Mutating a nanobody against a Streptomyces acyl carrier protein

The target was an acyl carrier protein from an unclassified Streptomyces: MWDEQFDILLRKQLSFLSPDEPITGDMKMRDYGLDSLGVIELLAGLEAAYDVRFRDEALSLEIFETPDVLWNSLQRLR

The starting nanobody was: QWQLVESGGGLVQAGGSLRLSCTASGFTFRFDVMGWYRQTAGNEREWVAAISTAGRTAYADSVKGRFTISRDNAKNTVYLQMNSLKPEDTAVYYCAAYLFRSDEGNRIRYYWGQGTPVTVSS

Here is the predicted structure of the unmutated complex.
Amino acid sequence: MWDEQFDILLRKQLSFLSPDEPITGDMKMRDYGLDSLGVIELLAGLEAAYDVRFRDEALSLEIFETPDVLWNSLQRLR
Amino acid sequence: QWQLVESGGGLVQAGGSLRLSCTASGFTFRFDVMGWYRQTAGNEREWVAAISTAGRTAYADSVKGRFTISRDNAKNTVYLQMNSLKPEDTAVYYCAAYLFRSDEGNRIRYYWGQGTPVTVSS
């Protein structure tokens, strides 16, 4: 389960998600509006908020497939 | 070989404007996203703005309403119009470019320029 800050950052990029809809861990984020710009903006937000840097191995489209994958990838960098 | 070359930095008084540009040369492709970071002495680089090939833009809260990002896809060039500059905007500004490669294991490849210094005096 991720924290509120992660939820806020994600919701900014999931433009097709209704305001009342919860983010679920297995959502395919690209199906809910995450695009290439959204990936970069989300990456920047996570790096700033959690004081981490994504390097080559951690920086792939696969980590942006679902919220669970992204959260787990982020925890491995902390 | 490839390079990202920033230009347009300099010294300006608070309230002034500068226009940065960054040209990508030596690449055989266009980047999916181009953008800008900035760095002050002793701190990590801070994201400033980004723009997609389709022209969608995003900005850090600290620059929203003052900075405008644009790009010329034919010239592989990105621009940052910086208005209403504040002393807090003093930094080295770095061009950044990203390529999403599904055929290379879904890697996000990224490139940085060498930076262009901006000084905003009070």
């Amino acid at each position: 389960m991720w924290d509120e800050q992660f939820d806020i950052l994600l919701r900014k990029q999931l433009s097709f998600l209704s305001p009342d809809e919860p983010i679920t861990g297995d959502m395919k984020m690209r199906d809910y509006g995450l695009d290439s710009l959204g990936v970069i903006e989300l990456l920047a937000g996570l790096e700033a908020a959690y004081d981490v840097r994504f390097r080559d191995e951690a920086l792939s489209l696969e980590i942006f497939e679902t919220p669970d994958v992204l959260w787990n990838s982020l925890q491995r960098l902390r | 070989q490839w390079q990202l070359v920033e230009s347009g930095g300099g010294l300006v008084q608070a309230g002034g404007s500068l226009r940065l540009s960054c040209t990508a040369s030596g690449f055989t492709f266009r980047f999916d996203v181009m953008g800008w970071y900035r760095q002050t002495a002793g701190n990590e680089r801070e994201w400033v703005a980004a723009i997609s090939t389709a022209g969608r833009t995003a900005y850090a809260d600290s620059v929203k309403g003052r900075f405008t990002i644009s790009r010329d896809n034919a010239k592989n060039t990105v621009y940052l119009q910086m208005n209403s500059l504040k002393p807090e905007d003093t930094a080295v500004y770095y061009c950044a470019a990203y390529l999403f490669r599904s055929d290379e294991g879904n890697r996000i490849r990224y490139y940085w320029g060498q930076g262009t210094p901006v000084t905003v005096s009070s």

The site centred on the target's helical Ser36 to Ala44 stretch and nearby Leu59 and Leu61. Binder Val33, Trp47, Ala58 and Tyr98 lay against the helix, while CDR3 reached across to Leu59 and Leu61. Numbering is sequential along each chain, not by an antibody scheme. All structures and outcomes here were computed, not measured. Each mutant was compared with its parent, the best design at that point.

The first mutant combined Thr57Ala in CDR2 with Glu104Ser in CDR3. Thr57 had grazed target Leu37, and Glu104 had no lasting contact. Predicted binding strength was level with the parent, which stayed. Ala57 still grazed Leu37 and Ser104 found no partner, so neither side chain seemed important.

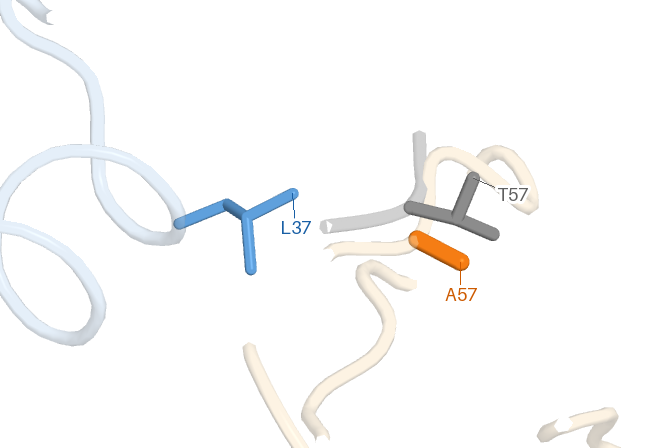
Thr57Ala beside target Leu37, with the old side chain gray, the new one orange and the target blue. Each close-up shows one of several predicted models, with close polar atoms joined by dashes; a bond that most other predictions lack is treated as absent in the text.

Arg56His came with Gly105His. In CDR2, Arg56 had formed a salt bridge with target Asp35 and leaned on Leu37; in CDR3, Gly105 had brushed target Ser60 and Glu62. Modelled binding remained comparable, and neither mutation was kept. His56 only skimmed Leu37 and His105 only Ser60, suggesting that the salt bridge was dispensable.

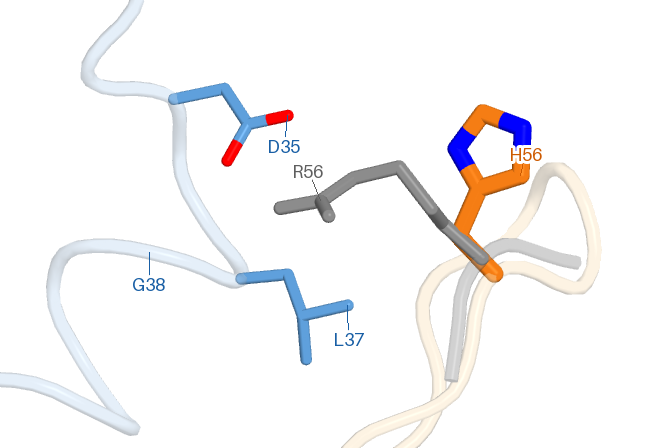
Arg56His with target Asp35, Leu37 and Gly38.

Tyr98Phe and Arg107Lys changed CDR3, where Tyr98 had rested on target Ile40 and Arg107 had grazed Leu59 and Ser60. Predicted recognition was better, and this became the parent. Phe98 stayed on Ile40, while Lys107 made no stable contact. Dropping a hydroxyl may suit that nonpolar neighbour, but neither mutation was tested alone.

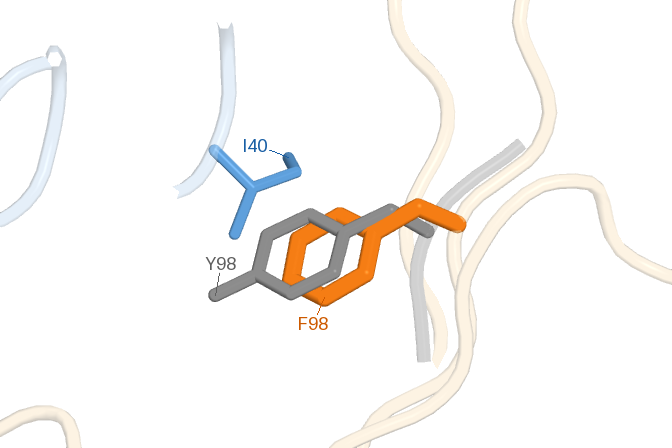
Tyr98Phe beside target Ile40.

Gly105His returned with Asn106Tyr. Gly105 had skimmed target Glu62, while Asn106 had touched Leu61 and Glu62 and formed a backbone hydrogen bond with Leu61. Computed binding strength matched the parent, which was retained. His105 had no steady partner, and Tyr106 kept the Glu62 contact and the bond, which needs no particular side chain.

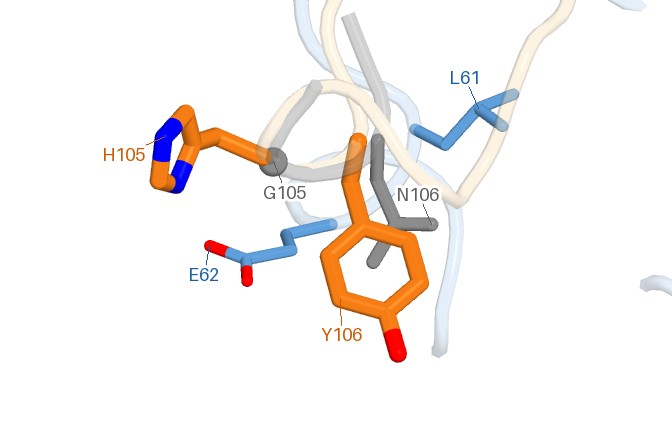
Asn106Tyr and Gly105His with target Leu61 and Glu62.

Val33Trp was paired with Gly105Ser. In CDR1, Val33 had nestled against target Ser36, Leu37 and Ile40, whereas Gly105 had only brushed Glu62. Predicted binding deteriorated sharply, and the pair was dropped. The binder could not be placed reliably on the target. The likeliest cause was tryptophan's bulk in a space that fitted valine.

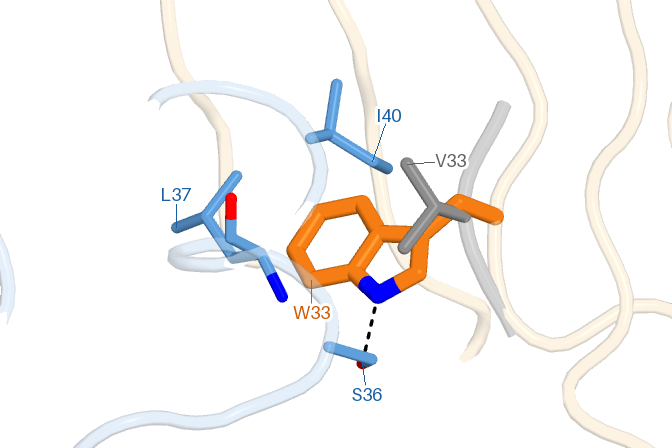
Val33Trp with target Ser36, Leu37 and Ile40.

Val33Tyr changed that helix-facing valine alone. Modelled recognition was far poorer, so valine stayed. Tyr33 reached the same target residues and hydrogen-bonded to the Leu37 backbone. Elsewhere, backbone bonds appeared, but binder Phe100 lost target Val39, and target Arg53 lost its packing with binder Glu44 and lay near the like-charged binder Arg45. The large ring probably shifted the whole fit.

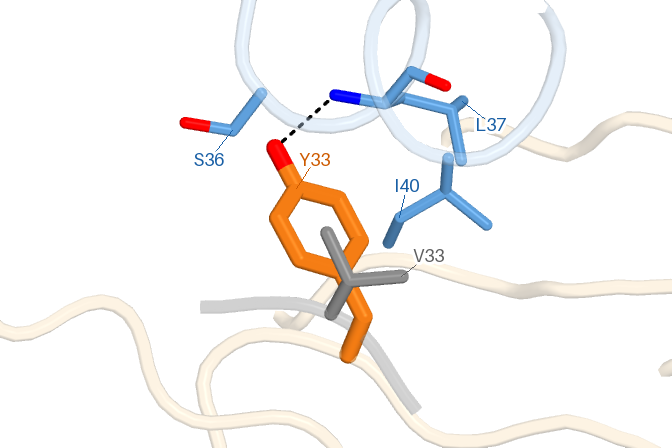
Val33Tyr with target Ser36, Leu37 and Ile40.

Ala50Tyr and Ala58Lys enlarged two CDR2 residues. Ala50 had lightly touched target Leu37 and Ile40, and Ala58 had sat against Leu37 and Glu41. Predicted binding strength fell far below the parent's, and both were discarded. Tyr50 met Ile40, and Lys58 added a salt bridge to Glu41 and a hydrogen bond to target Gln13. However, binder Glu44 and Trp47 lost packing against target Arg53 and Ala44, respectively, so the added bulk may have pushed the framework away.

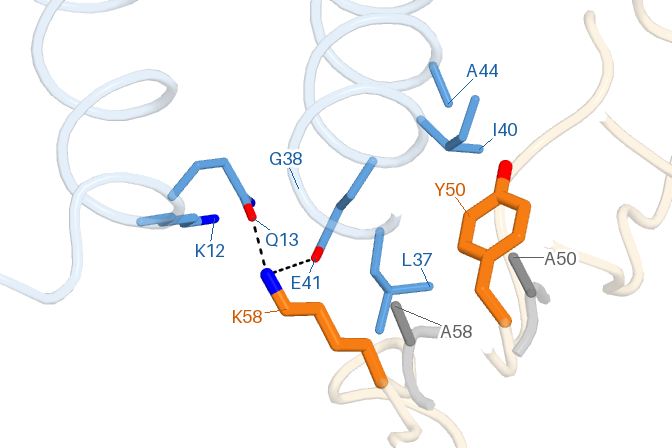
Ala58Lys and Ala50Tyr with target residues including Gln13, Leu37, Ile40 and Glu41.

Phe100Gln and Ile108Glu came next, in CDR3. Phe100 had covered target Ser36, Val39, Ile40 and Leu61, and Ile108 had lain along Leu59, Ser60 and Leu61. Computed binding deteriorated greatly, and the parent stood. Gln100 hydrogen-bonded to Ser36 and still touched Leu61, but Glu108 had no stable contact and binder Asn106 let go of Leu61. Polar groups presumably suited this greasy patch poorly.

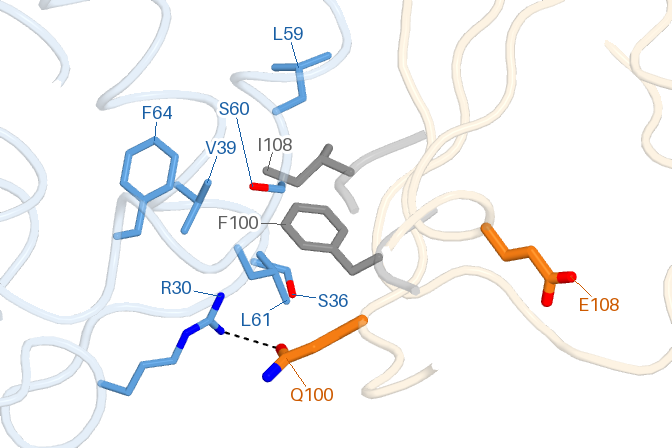
Phe100Gln and Ile108Glu with target residues including Ser36, Val39, Leu59 and Leu61.

Gly105Asp replaced the glycine that skimmed target Glu62. Predicted recognition was intact, though the mutation was not adopted. Asp105 had no lasting partner, and nearby binder residues gained hydrogen bonds to target Leu59 and Ser60 without evident benefit. The position appeared peripheral.

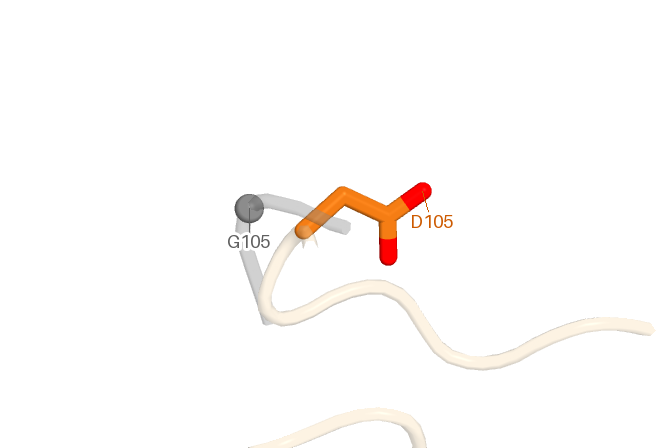
Gly105Asp, with no target residue close enough to draw.

Val33Thr put a hydroxyl in place of a methyl on the residue facing target Ser36, Leu37 and Ile40. Modelled binding strength was lower than for the parent, which stayed. Thr33 hydrogen-bonded to Ser36 but lost valine's packing. Together with the aromatic mutants, this suggested a need for both small size and nonpolar character.

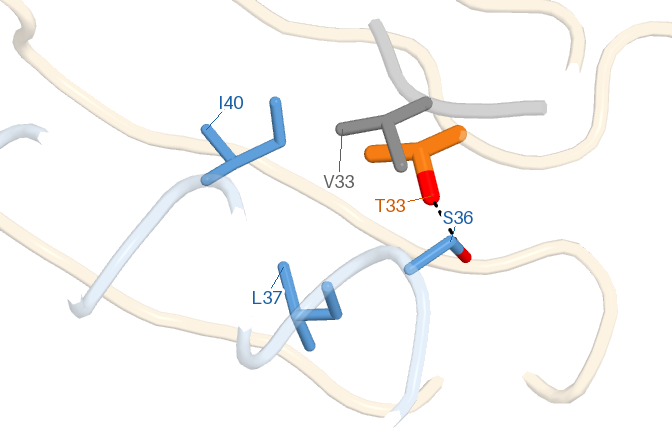
Val33Thr with target Ser36, Leu37 and Ile40.

Asn106Val and Ile108Trp altered residues that had lined target Leu59 through Glu62. Predicted binding deteriorated, and neither was kept. Val106 touched target Arg30 and Leu61 but lacked the backbone bond to Leu61. Trp108 reached target Val39 and Ile40, while binder Phe100 lost Val39 and Val33 lost Ile40, so the indole may have displaced useful neighbours.

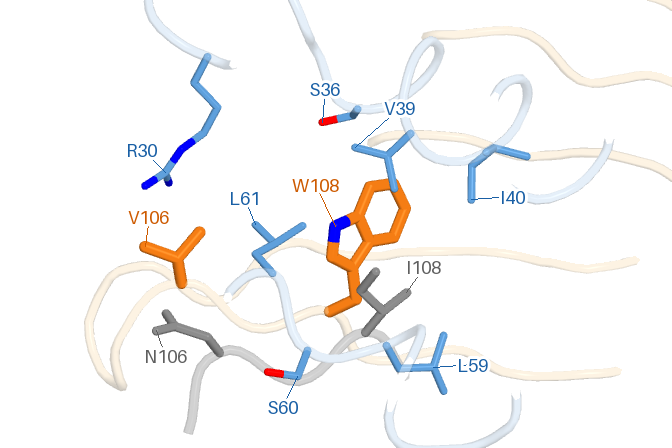
Ile108Trp and Asn106Val with target residues including Arg30, Val39, Ile40 and Leu61.

Ser102Tyr changed a CDR3 serine that had no regular contact with the target. Computed recognition was better, and this became the parent. Tyr102 lay against target Arg30 and Leu61, probably because its ring could span a gap that serine could not.

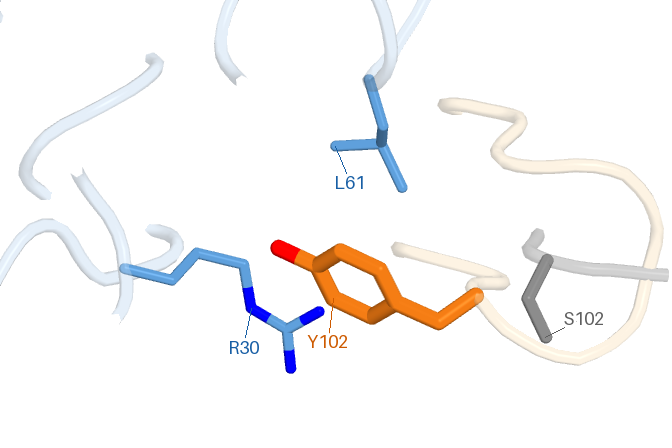
Ser102Tyr with target Arg30 and Leu61.

Tyr102Asp then swapped that ring on target Arg30 and Leu61 for a short acid. Predicted binding strength was lower, so tyrosine stayed. Asp102 merely grazed Leu61 and formed no salt bridge with Arg30, supporting the idea that reach and surface mattered here.

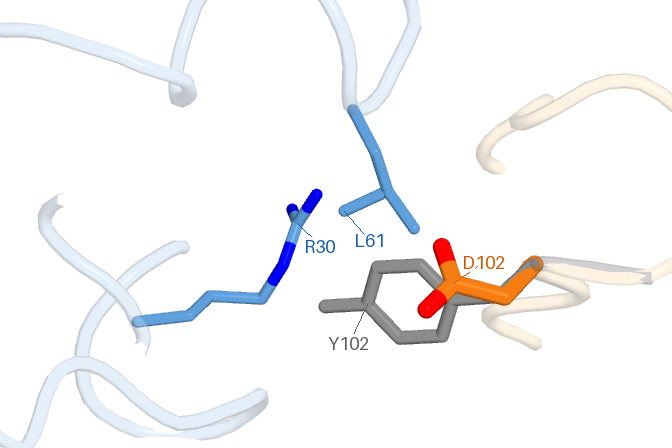
Tyr102Asp with target Arg30 and Leu61.

Ile51His accompanied Phe100Ala. Ile51 in CDR2 had brushed target Leu37, and Phe100 had spanned Ser36, Val39, Ile40 and Leu61. Modelled binding deteriorated, and the pair was dropped. His51 had no steady contact and Ala100 kept only Leu61. New contacts from binder Asp32 to Ser36 and Trp47 to Ile40 apparently could not replace the ring, although His51 may share the blame.

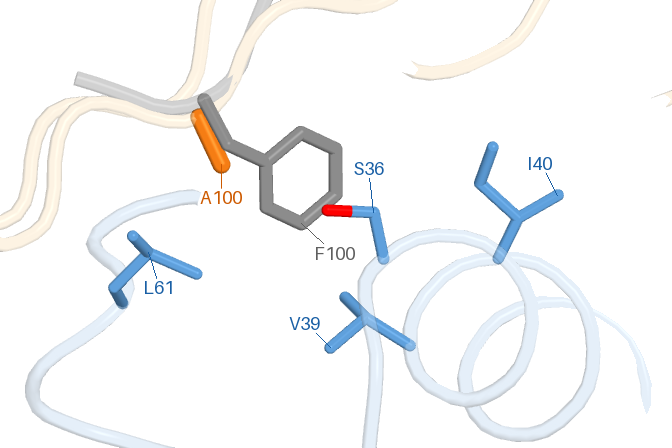
Phe100Ala with target Ser36, Val39, Ile40 and Leu61.

Asn106Ser and Ile108Val shortened the residues running along target Leu59 to Glu62. Predicted recognition was intact, and the parent was retained. Ser106 kept the backbone bond to Leu61, while Val108 made one to Leu59 and touched both leucines. Smaller side chains seemed acceptable while backbone pairing and nonpolar contact survived.

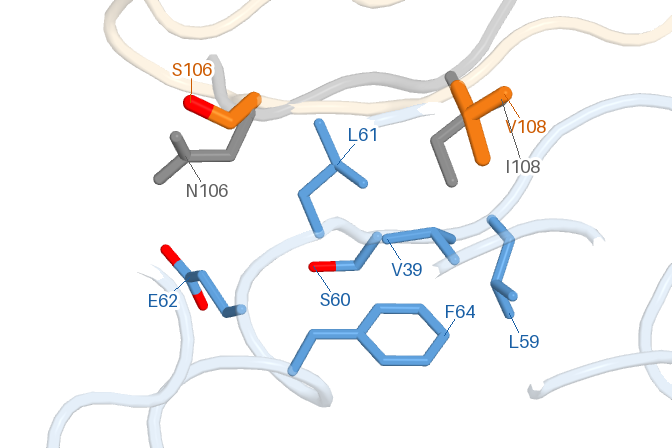
Ile108Val and Asn106Ser with target residues including Leu59, Ser60, Leu61 and Glu62.

Arg109Tyr replaced a CDR3 residue with no stable target contact. Computed binding strength was level with the parent, which stayed. Tyr109 found no partner either, which probably explains the lack of effect.

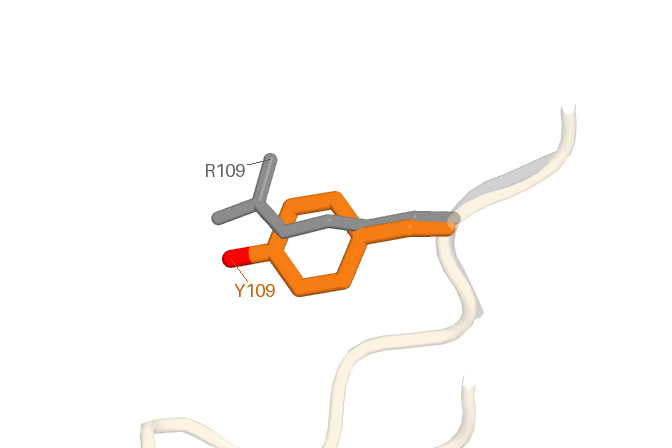
Arg109Tyr, with no target residue close enough to draw.

Arg109Tyr was then combined with Leu99Lys, also in CDR3; neither old residue had steadily touched the target. Predicted binding improved, and both were kept. Tyr109 now met target Ala58 and binder Ile108 gained a backbone bond to target Leu59, though binder Asn106 and Ile108 lost some packing. Since Arg109Tyr alone was neutral, Lys99 seemed to matter, by itself or in combination. It had no lasting contact, so the contacts do not explain how.

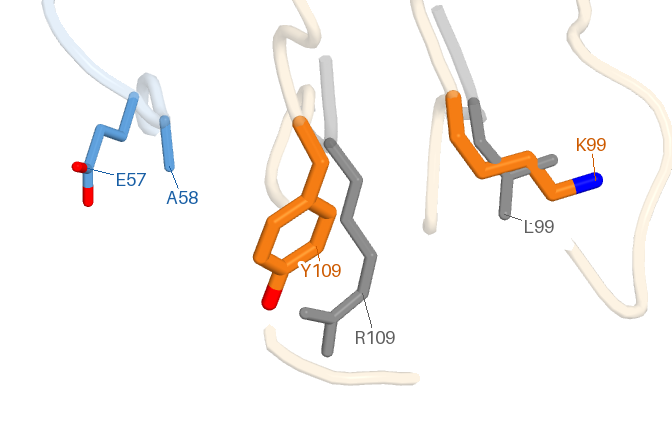
Arg109Tyr and Leu99Lys with target Glu57 and Ala58.

The best design carried Tyr98Phe, Leu99Lys, Ser102Tyr, Arg107Lys and Arg109Tyr. It had a confidently modelled interface and was predicted to bind far better than the start: QWQLVESGGGLVQAGGSLRLSCTASGFTFRFDVMGWYRQTAGNEREWVAAISTAGRTAYADSVKGRFTISRDNAKNTVYLQMNSLKPEDTAVYYCAAFKFRYDEGNKIYYYWGQGTPVTVSS

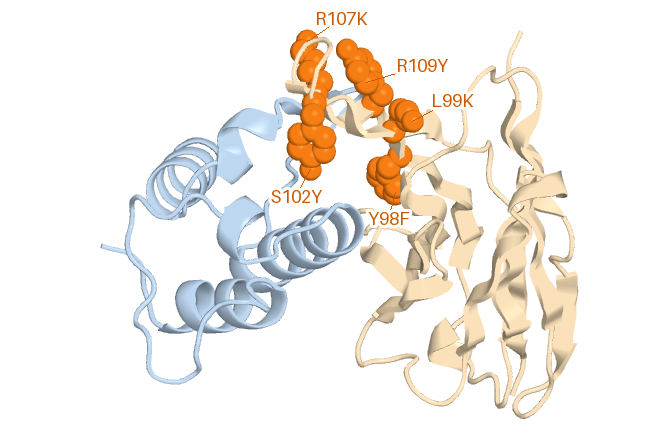
The final complex, with the target pale blue, the binder pale orange and the side chains that differ from the start as orange spheres.

For this target, the predictions favored a close nonpolar fit over Leu37, Val39, Ile40 and Leu61. On the binder, that meant valine at 33, phenylalanine at 98 and 100, isoleucine or valine at 108, and a tyrosine at 102 reaching target Arg30 and Leu61. Binder Trp47 and Ala58 covered the helix around target Glu41, while the backbones of binder residues 106, 108 and 110 paired with target Leu61, Leu59 and Glu57. Lys99 and Tyr109 were favored together, and binder positions 56, 57, 104 and 105 tolerated change.

The predictions went against bulk or polarity at binder position 33 and an acid at 102. They also went against paired mutations that enlarged 50 and 58, removed the ring at 100, or put a charge or tryptophan at 108. New hydrogen bonds and salt bridges did not make up for disturbing the packing against the target's helix.